The target was the molybdenum-pterin-binding protein MopA from Pseudomonadota.

Target sequence: MNKQLKIRITHGPNTAIGPGKADLLEAIIQQGSISKAAQAMNMSYRRAWELVNVMNEAFKSPLVSTSHGGSHGGGAQLTDLGNTVLQHYRNLETKVRQTAHEELNNIYKQLR

Starting minibinder sequence: ETRIDMFLASDEDEAEKQRLYALADRLEAEGKMTKEQAQLGYDATWDKYSGDPPAVDPKEYLEYFEGQN

Predicted starting complex, target first:
Amino acid sequence: MNKQLKIRITHGPNTAIGPGKADLLEAIIQQGSISKAAQAMNMSYRRAWELVNVMNEAFKSPLVSTSHGGSHGGGAQLTDLGNTVLQHYRNLETKVRQTAHEELNNIYKQLR
Amino acid sequence: ETRIDMFLASDEDEAEKQRLYALADRLEAEGKMTKEQAQLGYDATWDKYSGDPPAVDPKEYLEYFEGQN
Repeated sequence: MNKQLKIRITHGPNTAIGPGKADLLEAIIQQGSISKAAQAMNMSYRRAWELVNVMNEAFKSPLVSTSHGGSHGGGAQLTDLGNTVLQHYRNLETKVRQTAHEELNNIYKQLR
Repeated sequence: ETRIDMFLASDEDEAEKQRLYALADRLEAEGKMTKEQAQLGYDATWDKYSGDPPAVDPKEYLEYFEGQN
């Protein structure tokens, strides 16, 4: 059974960033629009916008910006802060998983 | 008021997530849930497996409606 450690950072009433929101940010990079990113994740367009809005409100400045065409069909990209947060989040995941892997496995071996 | 939560996710969790999505779709189509009730089930499912702590346990919530009638 493959198990993967997931990390969620909550600030105030909402998760500021976690595995799903990080995946959405990457999908936006890859697809160039929120609509296509939502399709790639089997997520409604409305839900994808809700998640973008939550992230944009949780941080000091927006993580995602839109260009020409507005919320209905224009392009979308990460801001400089969005790229910075995503990079740090993925680095955090990698470092935690690498550090925790051996200790967790050694404990798991002792479980009934 | 900043927290870090860590949790384990598995391939079985992904399969369960997809099952709960399909359950919400089916319950809405069968008239056992309104669109708004089904949306809460979707949001709770996504939150549990991908993003935020869910407002309700999505399995318990959706299966409650499945047990109606």

All structures and effects described here were predicted by computation and have not been verified by measurement.

The first mutant carried the replacement M6D in the binder's first strand, where Met6 lay against target Leu5 and Val96. Relative to the starting design, which served as the template, M6D was predicted to disfavor complex formation and was not kept. The mutant could not be placed reliably on the target, probably because a charged carboxylate suits this hydrophobic patch poorly.

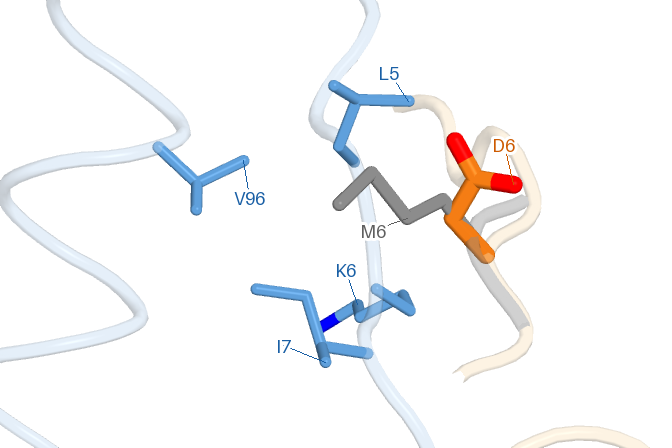
M6D is shown with target Leu5, Lys6, Ile7 and Val96, with the old side chain gray, the new one orange and target residues blue. Each close-up shows one of several predicted models, with close polar atoms joined by dashes; the text follows the consensus of the predictions, so the two can differ.

The next mutant combined E1N and L8Y. Binder Glu1 made a backbone hydrogen bond with target Gly12, and binder Leu8 touched target Leu5 and Tyr108. The modelled hold on the target was neither firmer nor looser, so the template stayed. Asn1 kept the backbone bond, and Tyr8 additionally reached target Met1, Lys3, Gln4 and Leu104. Binder Met6 lost target Val96, which may have offset the wider contact.

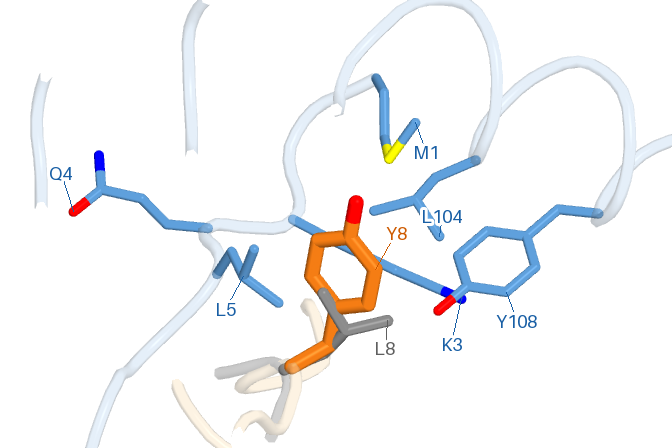
L8Y is shown among target Met1, Lys3, Gln4, Leu5, Leu104 and Tyr108.

R3E and D52Q altered binder Arg3, whose backbone paired with target Thr10, and the binder loop residue Asp52, which hydrogen-bonded to target Thr15 and formed a salt bridge with target Lys21. The pair was expected to disfavor complex formation and was dropped. No dependable bound structure emerged. Neutral glutamine cannot form the salt bridge, a plausible cost, although neither replacement was tested alone.

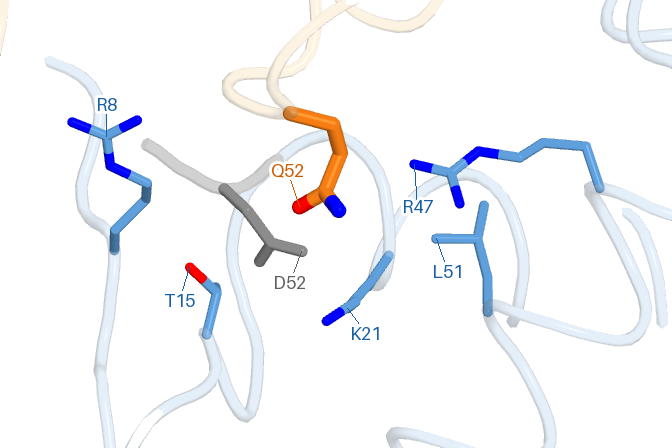
D52Q is shown with target Arg8, Thr15, Lys21, Arg47 and Leu51.

R3E was then paired with I4K, at a binder strand residue that only grazed target Ile7, Arg8 and Ile9. The computed effect on binding was unfavorable, and the template was retained. The new contacts were uncertain. Losing a β-branched isoleucine may have destabilized the strand, but R3E, shared with the preceding mutant, could also have been responsible.

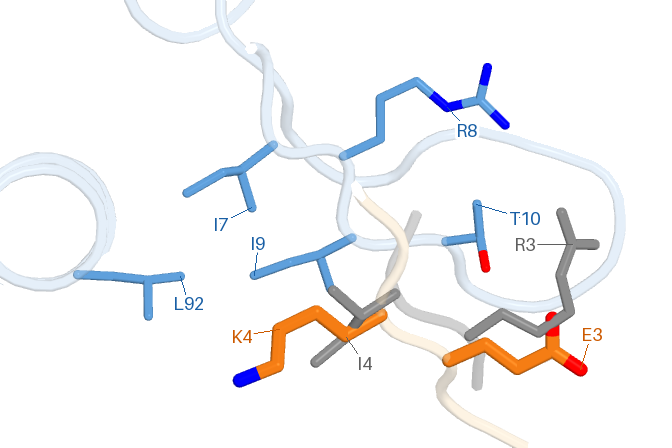
R3E and I4K are shown beside target Ile7, Arg8, Ile9 and Thr10.

L8R and D43E changed binder Leu8, which rested on target Leu5 and Tyr108, and Asp43 of the binder's second helix, which met target Arg47. Relative to the template, predicted binding deteriorated, and neither replacement was kept. The bound arrangement was unresolved. Arginine may have placed a charge against nonpolar surface, or the longer glutamate may have fitted less well.

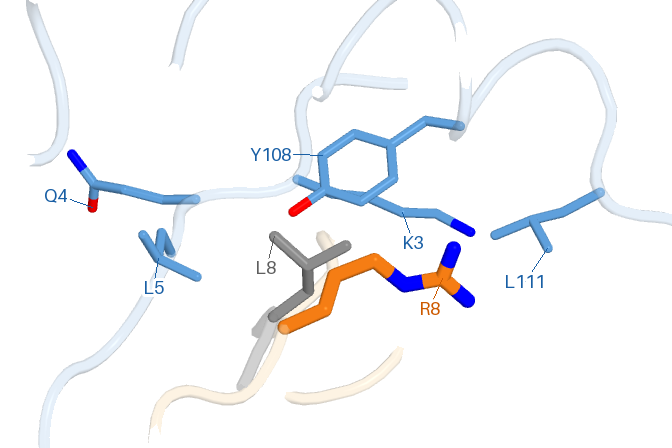
L8R is shown with target Lys3, Leu5, Tyr108 and Leu111.

D11N and P53A affected Asp11 in the binder's first helix, which brushed target Asn2, and Pro53 in a binder loop, which had no persistent partner. The pair seemed to leave modelled complex formation unaffected and was not carried forward. Neither new residue engaged the target steadily. Binder Phe7 gained target Pro19, binder Trp46 exchanged target Met43 for Lys21, and binder Asp52 lost its salt bridge. That bridge therefore appeared dispensable in this setting.

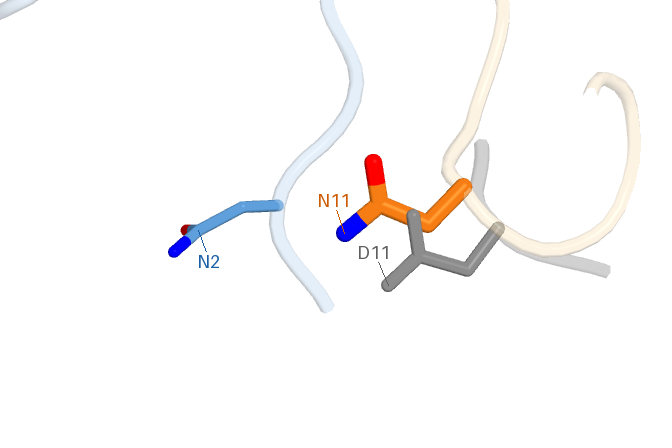
D11N is shown next to target Asn2.

F7E was combined with D52Y. Phe7 in the binder strand paired its backbone with target Lys6 and lay against target Lys6 and Arg8, while binder Asp52 engaged target Thr15 and Lys21. The predicted hold was looser than that of the template, which remained in place. No reliable complex was obtained. Glutamate complements the nearby basic residues in charge, but may have been a poor substitute for a ring covering their aliphatic stems. The contribution of D52Y could not be separated.

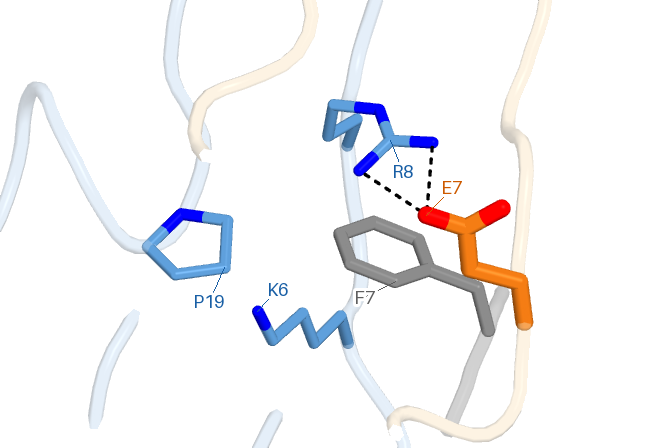
F7E is shown with target Lys6, Arg8 and Pro19.

M6Y and D52P replaced the binder methionine that touched target Leu5 and Val96 and the aspartate that bonded to target Thr15 and Lys21. Together they were predicted to disfavor complex formation and were set aside. The mutant's position on the target was uncertain. Tyrosine may have been too bulky for the patch, and proline, besides removing a charge, may have constrained the loop.

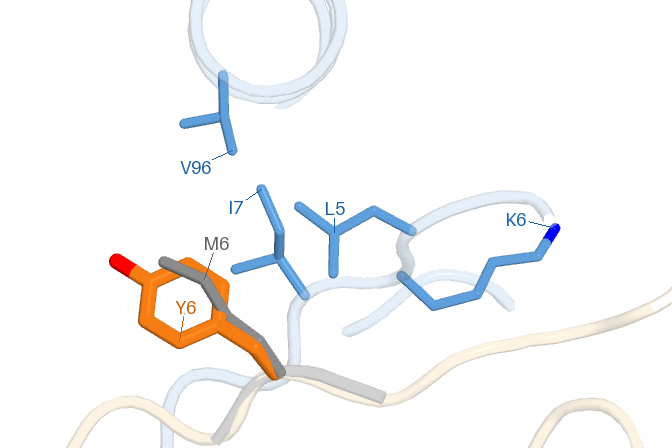
M6Y is shown with target Leu5, Lys6, Ile7 and Val96.

Another mutant joined F7L, at the binder ring lying on target Lys6 and Arg8, with D43E, opposite target Arg47. The modelled effect on binding was unfavorable, leaving the template as it was. New contacts could not be assigned. Leucine lacks the flat face of phenylalanine, which may have mattered, but D43E had now appeared in two poorer mutants and was equally suspect.

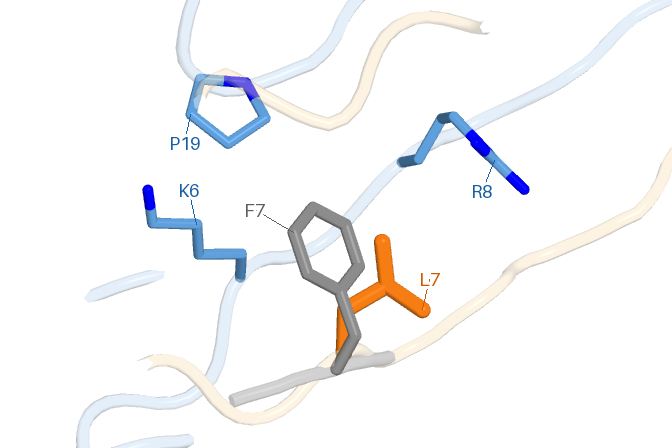
F7L is shown beside target Lys6, Arg8 and Pro19.

S50T and G51R lay where the binder's second helix gave way to a loop. Ser50 shared a backbone hydrogen bond with target Gly20, and Gly51 lightly touched target Arg8 and Thr15. Computed binding deteriorated relative to the template, and the pair was discarded. With no trustworthy bound structure, the cause remained open. Larger side chains may have crowded this close approach, or the new arginine may have been repelled by target Arg8.

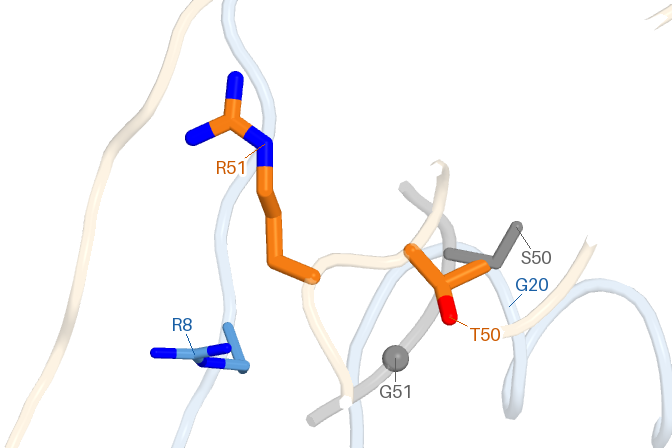
S50T and G51R are shown with target Arg8 and Gly20.

D25K and W46F altered Asp25 in the binder's first helix, which made no lasting target contact, and Trp46 in its second, which nestled against target Gly20, Met43 and Leu51. Predicted complex formation seemed unaffected, and the template was unchanged. Lys25 stayed unengaged, while Phe46 kept the tryptophan's partners and added target Met41, suggesting that a smaller aromatic ring sufficed. Elsewhere, binder Tyr21 gained target Asn42, and binder Met6 lost target Val96.

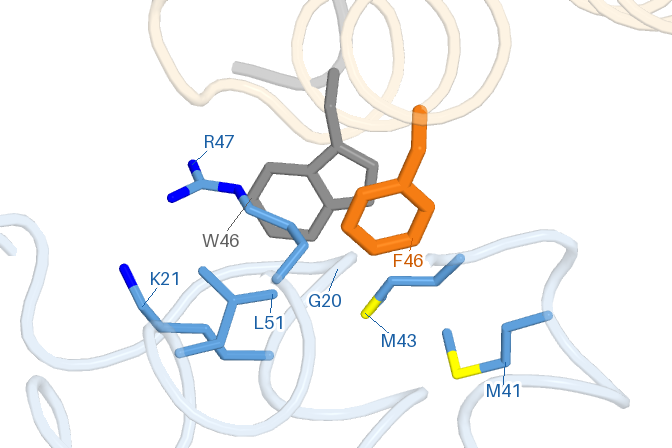
W46F is shown among target Gly20, Met41, Met43 and Leu51.

F7Y added a hydroxyl to the binder ring that covered target Lys6 and Arg8. Judged against the template, the expected hold was neither firmer nor looser, and the replacement was not adopted. Tyr7 kept the same contacts, and its hydroxyl apparently found no target partner. Binder Asp5 no longer packed against target Arg8, nor binder Met6 against target Val96.

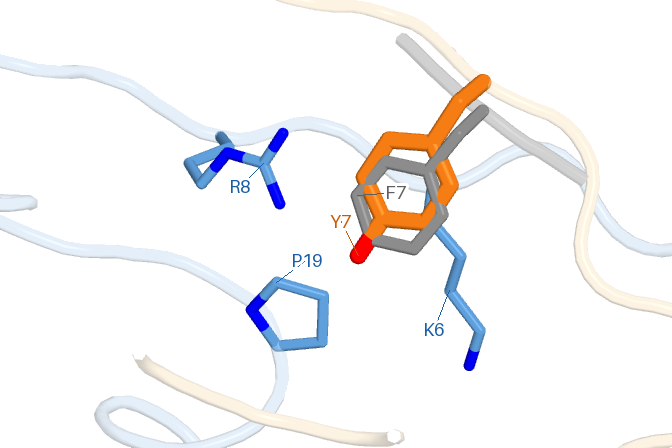
F7Y is shown with target Lys6, Arg8 and Pro19.

F7W placed an indole at the same position, where phenylalanine had met target Lys6 and Arg8. It was predicted to favor complex formation, and this mutant became the template. Trp7 preserved the backbone bond and existing packing while extending to target Ile7 and Pro19. Because tyrosine had made little difference, the gain probably came from the broader surface of the fused rings.

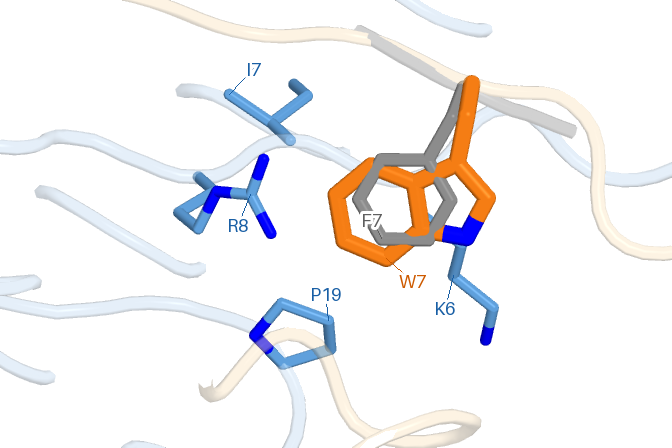
F7W is shown with target Lys6, Ile7, Arg8 and Pro19.

E1S and A9Y were introduced at opposite ends of the binder strand. Glu1, just ahead of the strand, bonded through its backbone to target Gly12, while Ala9 did so to target Gln4 and touched target Lys6. The predicted effect on binding was strongly favorable, and both replacements entered the template. Ser1 and Tyr9 kept the same partners, so the contacts did not explain the gain. Tyrosine may have covered target Lys6 more fully, but neither replacement was isolated.

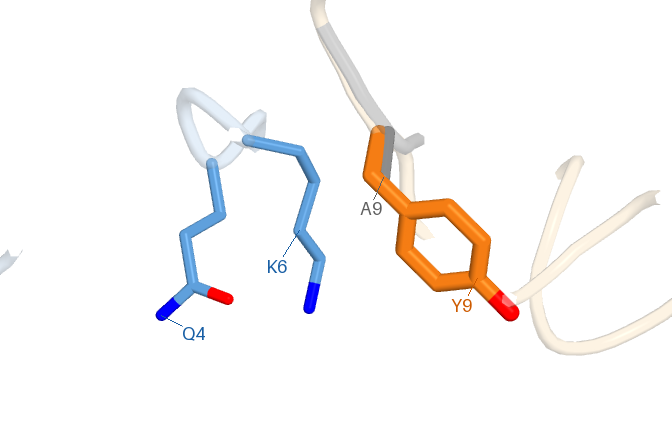
A9Y is shown beside target Gln4 and Lys6.

Y42R and D52E followed. In the template, Tyr42 of the binder's second helix leaned on target Asn42, and binder Asp52 formed a salt bridge with target Lys21. Modelled binding improved greatly, and both were carried forward. Glu52 kept the bridge and also packed against target Thr15, Lys21 and Leu51, whereas Arg42 only skimmed target Asn42 and binder Trp7 lost target Ile7. The extra methylene of glutamate plausibly allowed packing alongside charge pairing, although Arg42 may also have contributed.

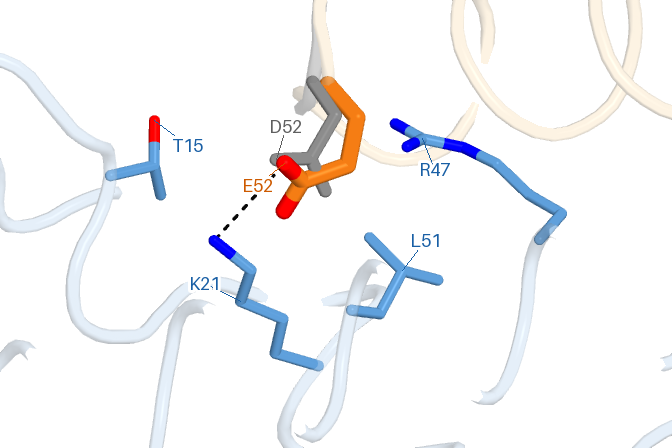
D52E is shown with target Thr15, Lys21, Arg47 and Leu51.

D43H and S50Y both fell in the binder's second helix. Asp43 hydrogen-bonded to the backbone and side chain of target Ser44 and touched target Arg47, while Ser50 made its backbone bond with target Gly20. Relative to the template, the pair was predicted to disfavor complex formation strongly and was rejected. His43 kept the Ser44 bonds and touched target Met43 and Arg47. Tyr50 met target Pro19, Gly20 and Asp23 and hydrogen-bonded to the last, but the backbone bond was gone. Binder Glu52 gained a hydrogen bond to target Thr15 while losing its salt bridge and its packing with target Lys21 and Leu51. The bulkier residues may have displaced the helix end and adjoining loop.

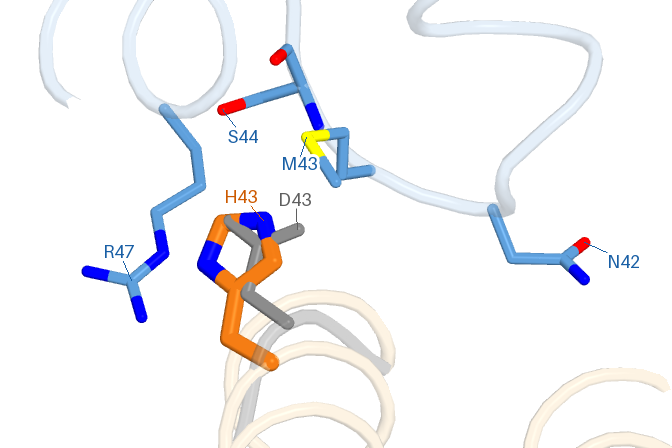
D43H is shown with target Asn42, Met43, Ser44 and Arg47.

E52S shortened the binder loop residue that lay against target Thr15, Lys21 and Leu51 and paired its charge with Lys21. The computed hold was looser than the template's, so glutamate was retained. Ser52 made only glancing contact with target Arg47 and Leu51. This single replacement supported a role for Glu52, probably through reach, charge or both.

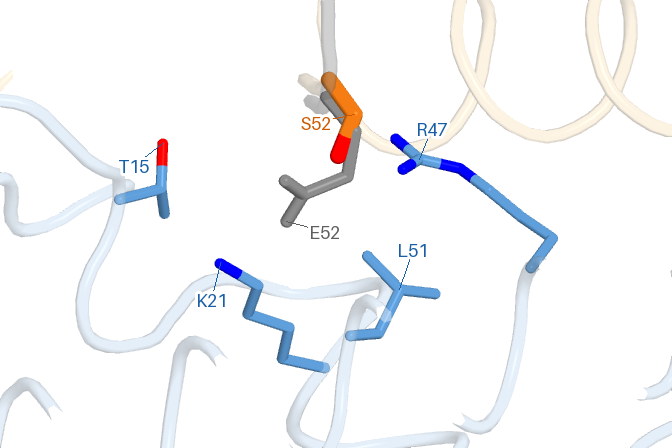
E52S is shown among target Thr15, Lys21, Arg47 and Leu51.

R3N changed the binder strand residue that both packed against target Thr10 and paired with its backbone. It was expected to leave complex formation unaffected and was not kept. Asn3 lost the packing but maintained the hydrogen bond, suggesting that the backbone mattered more here than the arginine's packing.

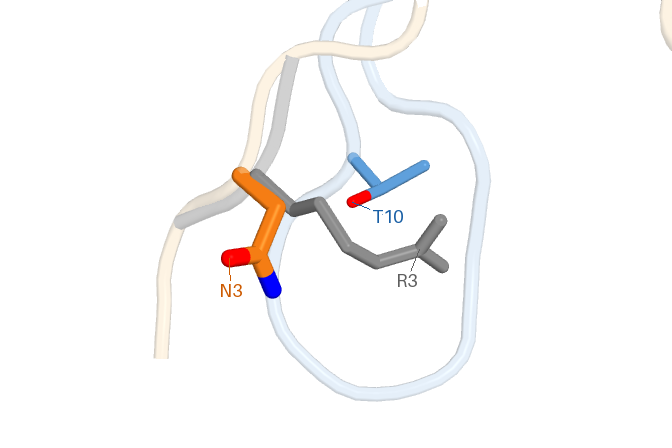
R3N is shown next to target Thr10.

The best design overall carried E1S, F7W, A9Y, Y42R and D52E. It was predicted to bind far better than the starting design, and its interface was modelled with confidence.

Final sequence: STRIDMWLYSDEDEAEKQRLYALADRLEAEGKMTKEQAQLGRDATWDKYSGEPPAVDPKEYLEYFEGQN

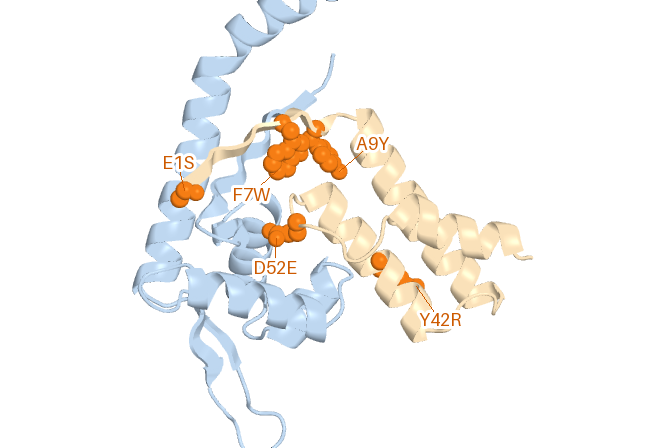
The final complex is shown with the target pale blue, the binder pale orange and the side chains that differ from the start as orange spheres.

Taken together, the predictions favored a binder strand whose backbone at positions 1, 3, 5, 7 and 9 paired with target Gly12, Thr10, Arg8, Lys6 and Gln4, respectively, with binder Asp5 forming a salt bridge to target Arg8. On the face toward target Leu5, they favored methionine at binder position 6 and accepted leucine or tyrosine at 8. On the face toward target Lys6, tryptophan at 7 was the clearest single preference, while tyrosine at 9 was favored together with serine at 1.

In the binder's second helix and loop, the preferred arrangement had an aromatic residue at 46 against target Met43 and Leu51, aspartates at 43 and 47 facing target Ser44 and Arg47, and small residues at 50 and 51. Glutamate at 52, introduced with arginine at 42, reached target Lys21. The predictions argued against aspartate at binder position 6 and against shortening Glu52 to serine. Less certainly, because the replacements came in pairs, they also argued against glutamate at 3, charge at 4 or 8, tyrosine at 6, a nonaromatic residue at 7, other uncharged residues at 52, and added bulk at 43, 50 or 51.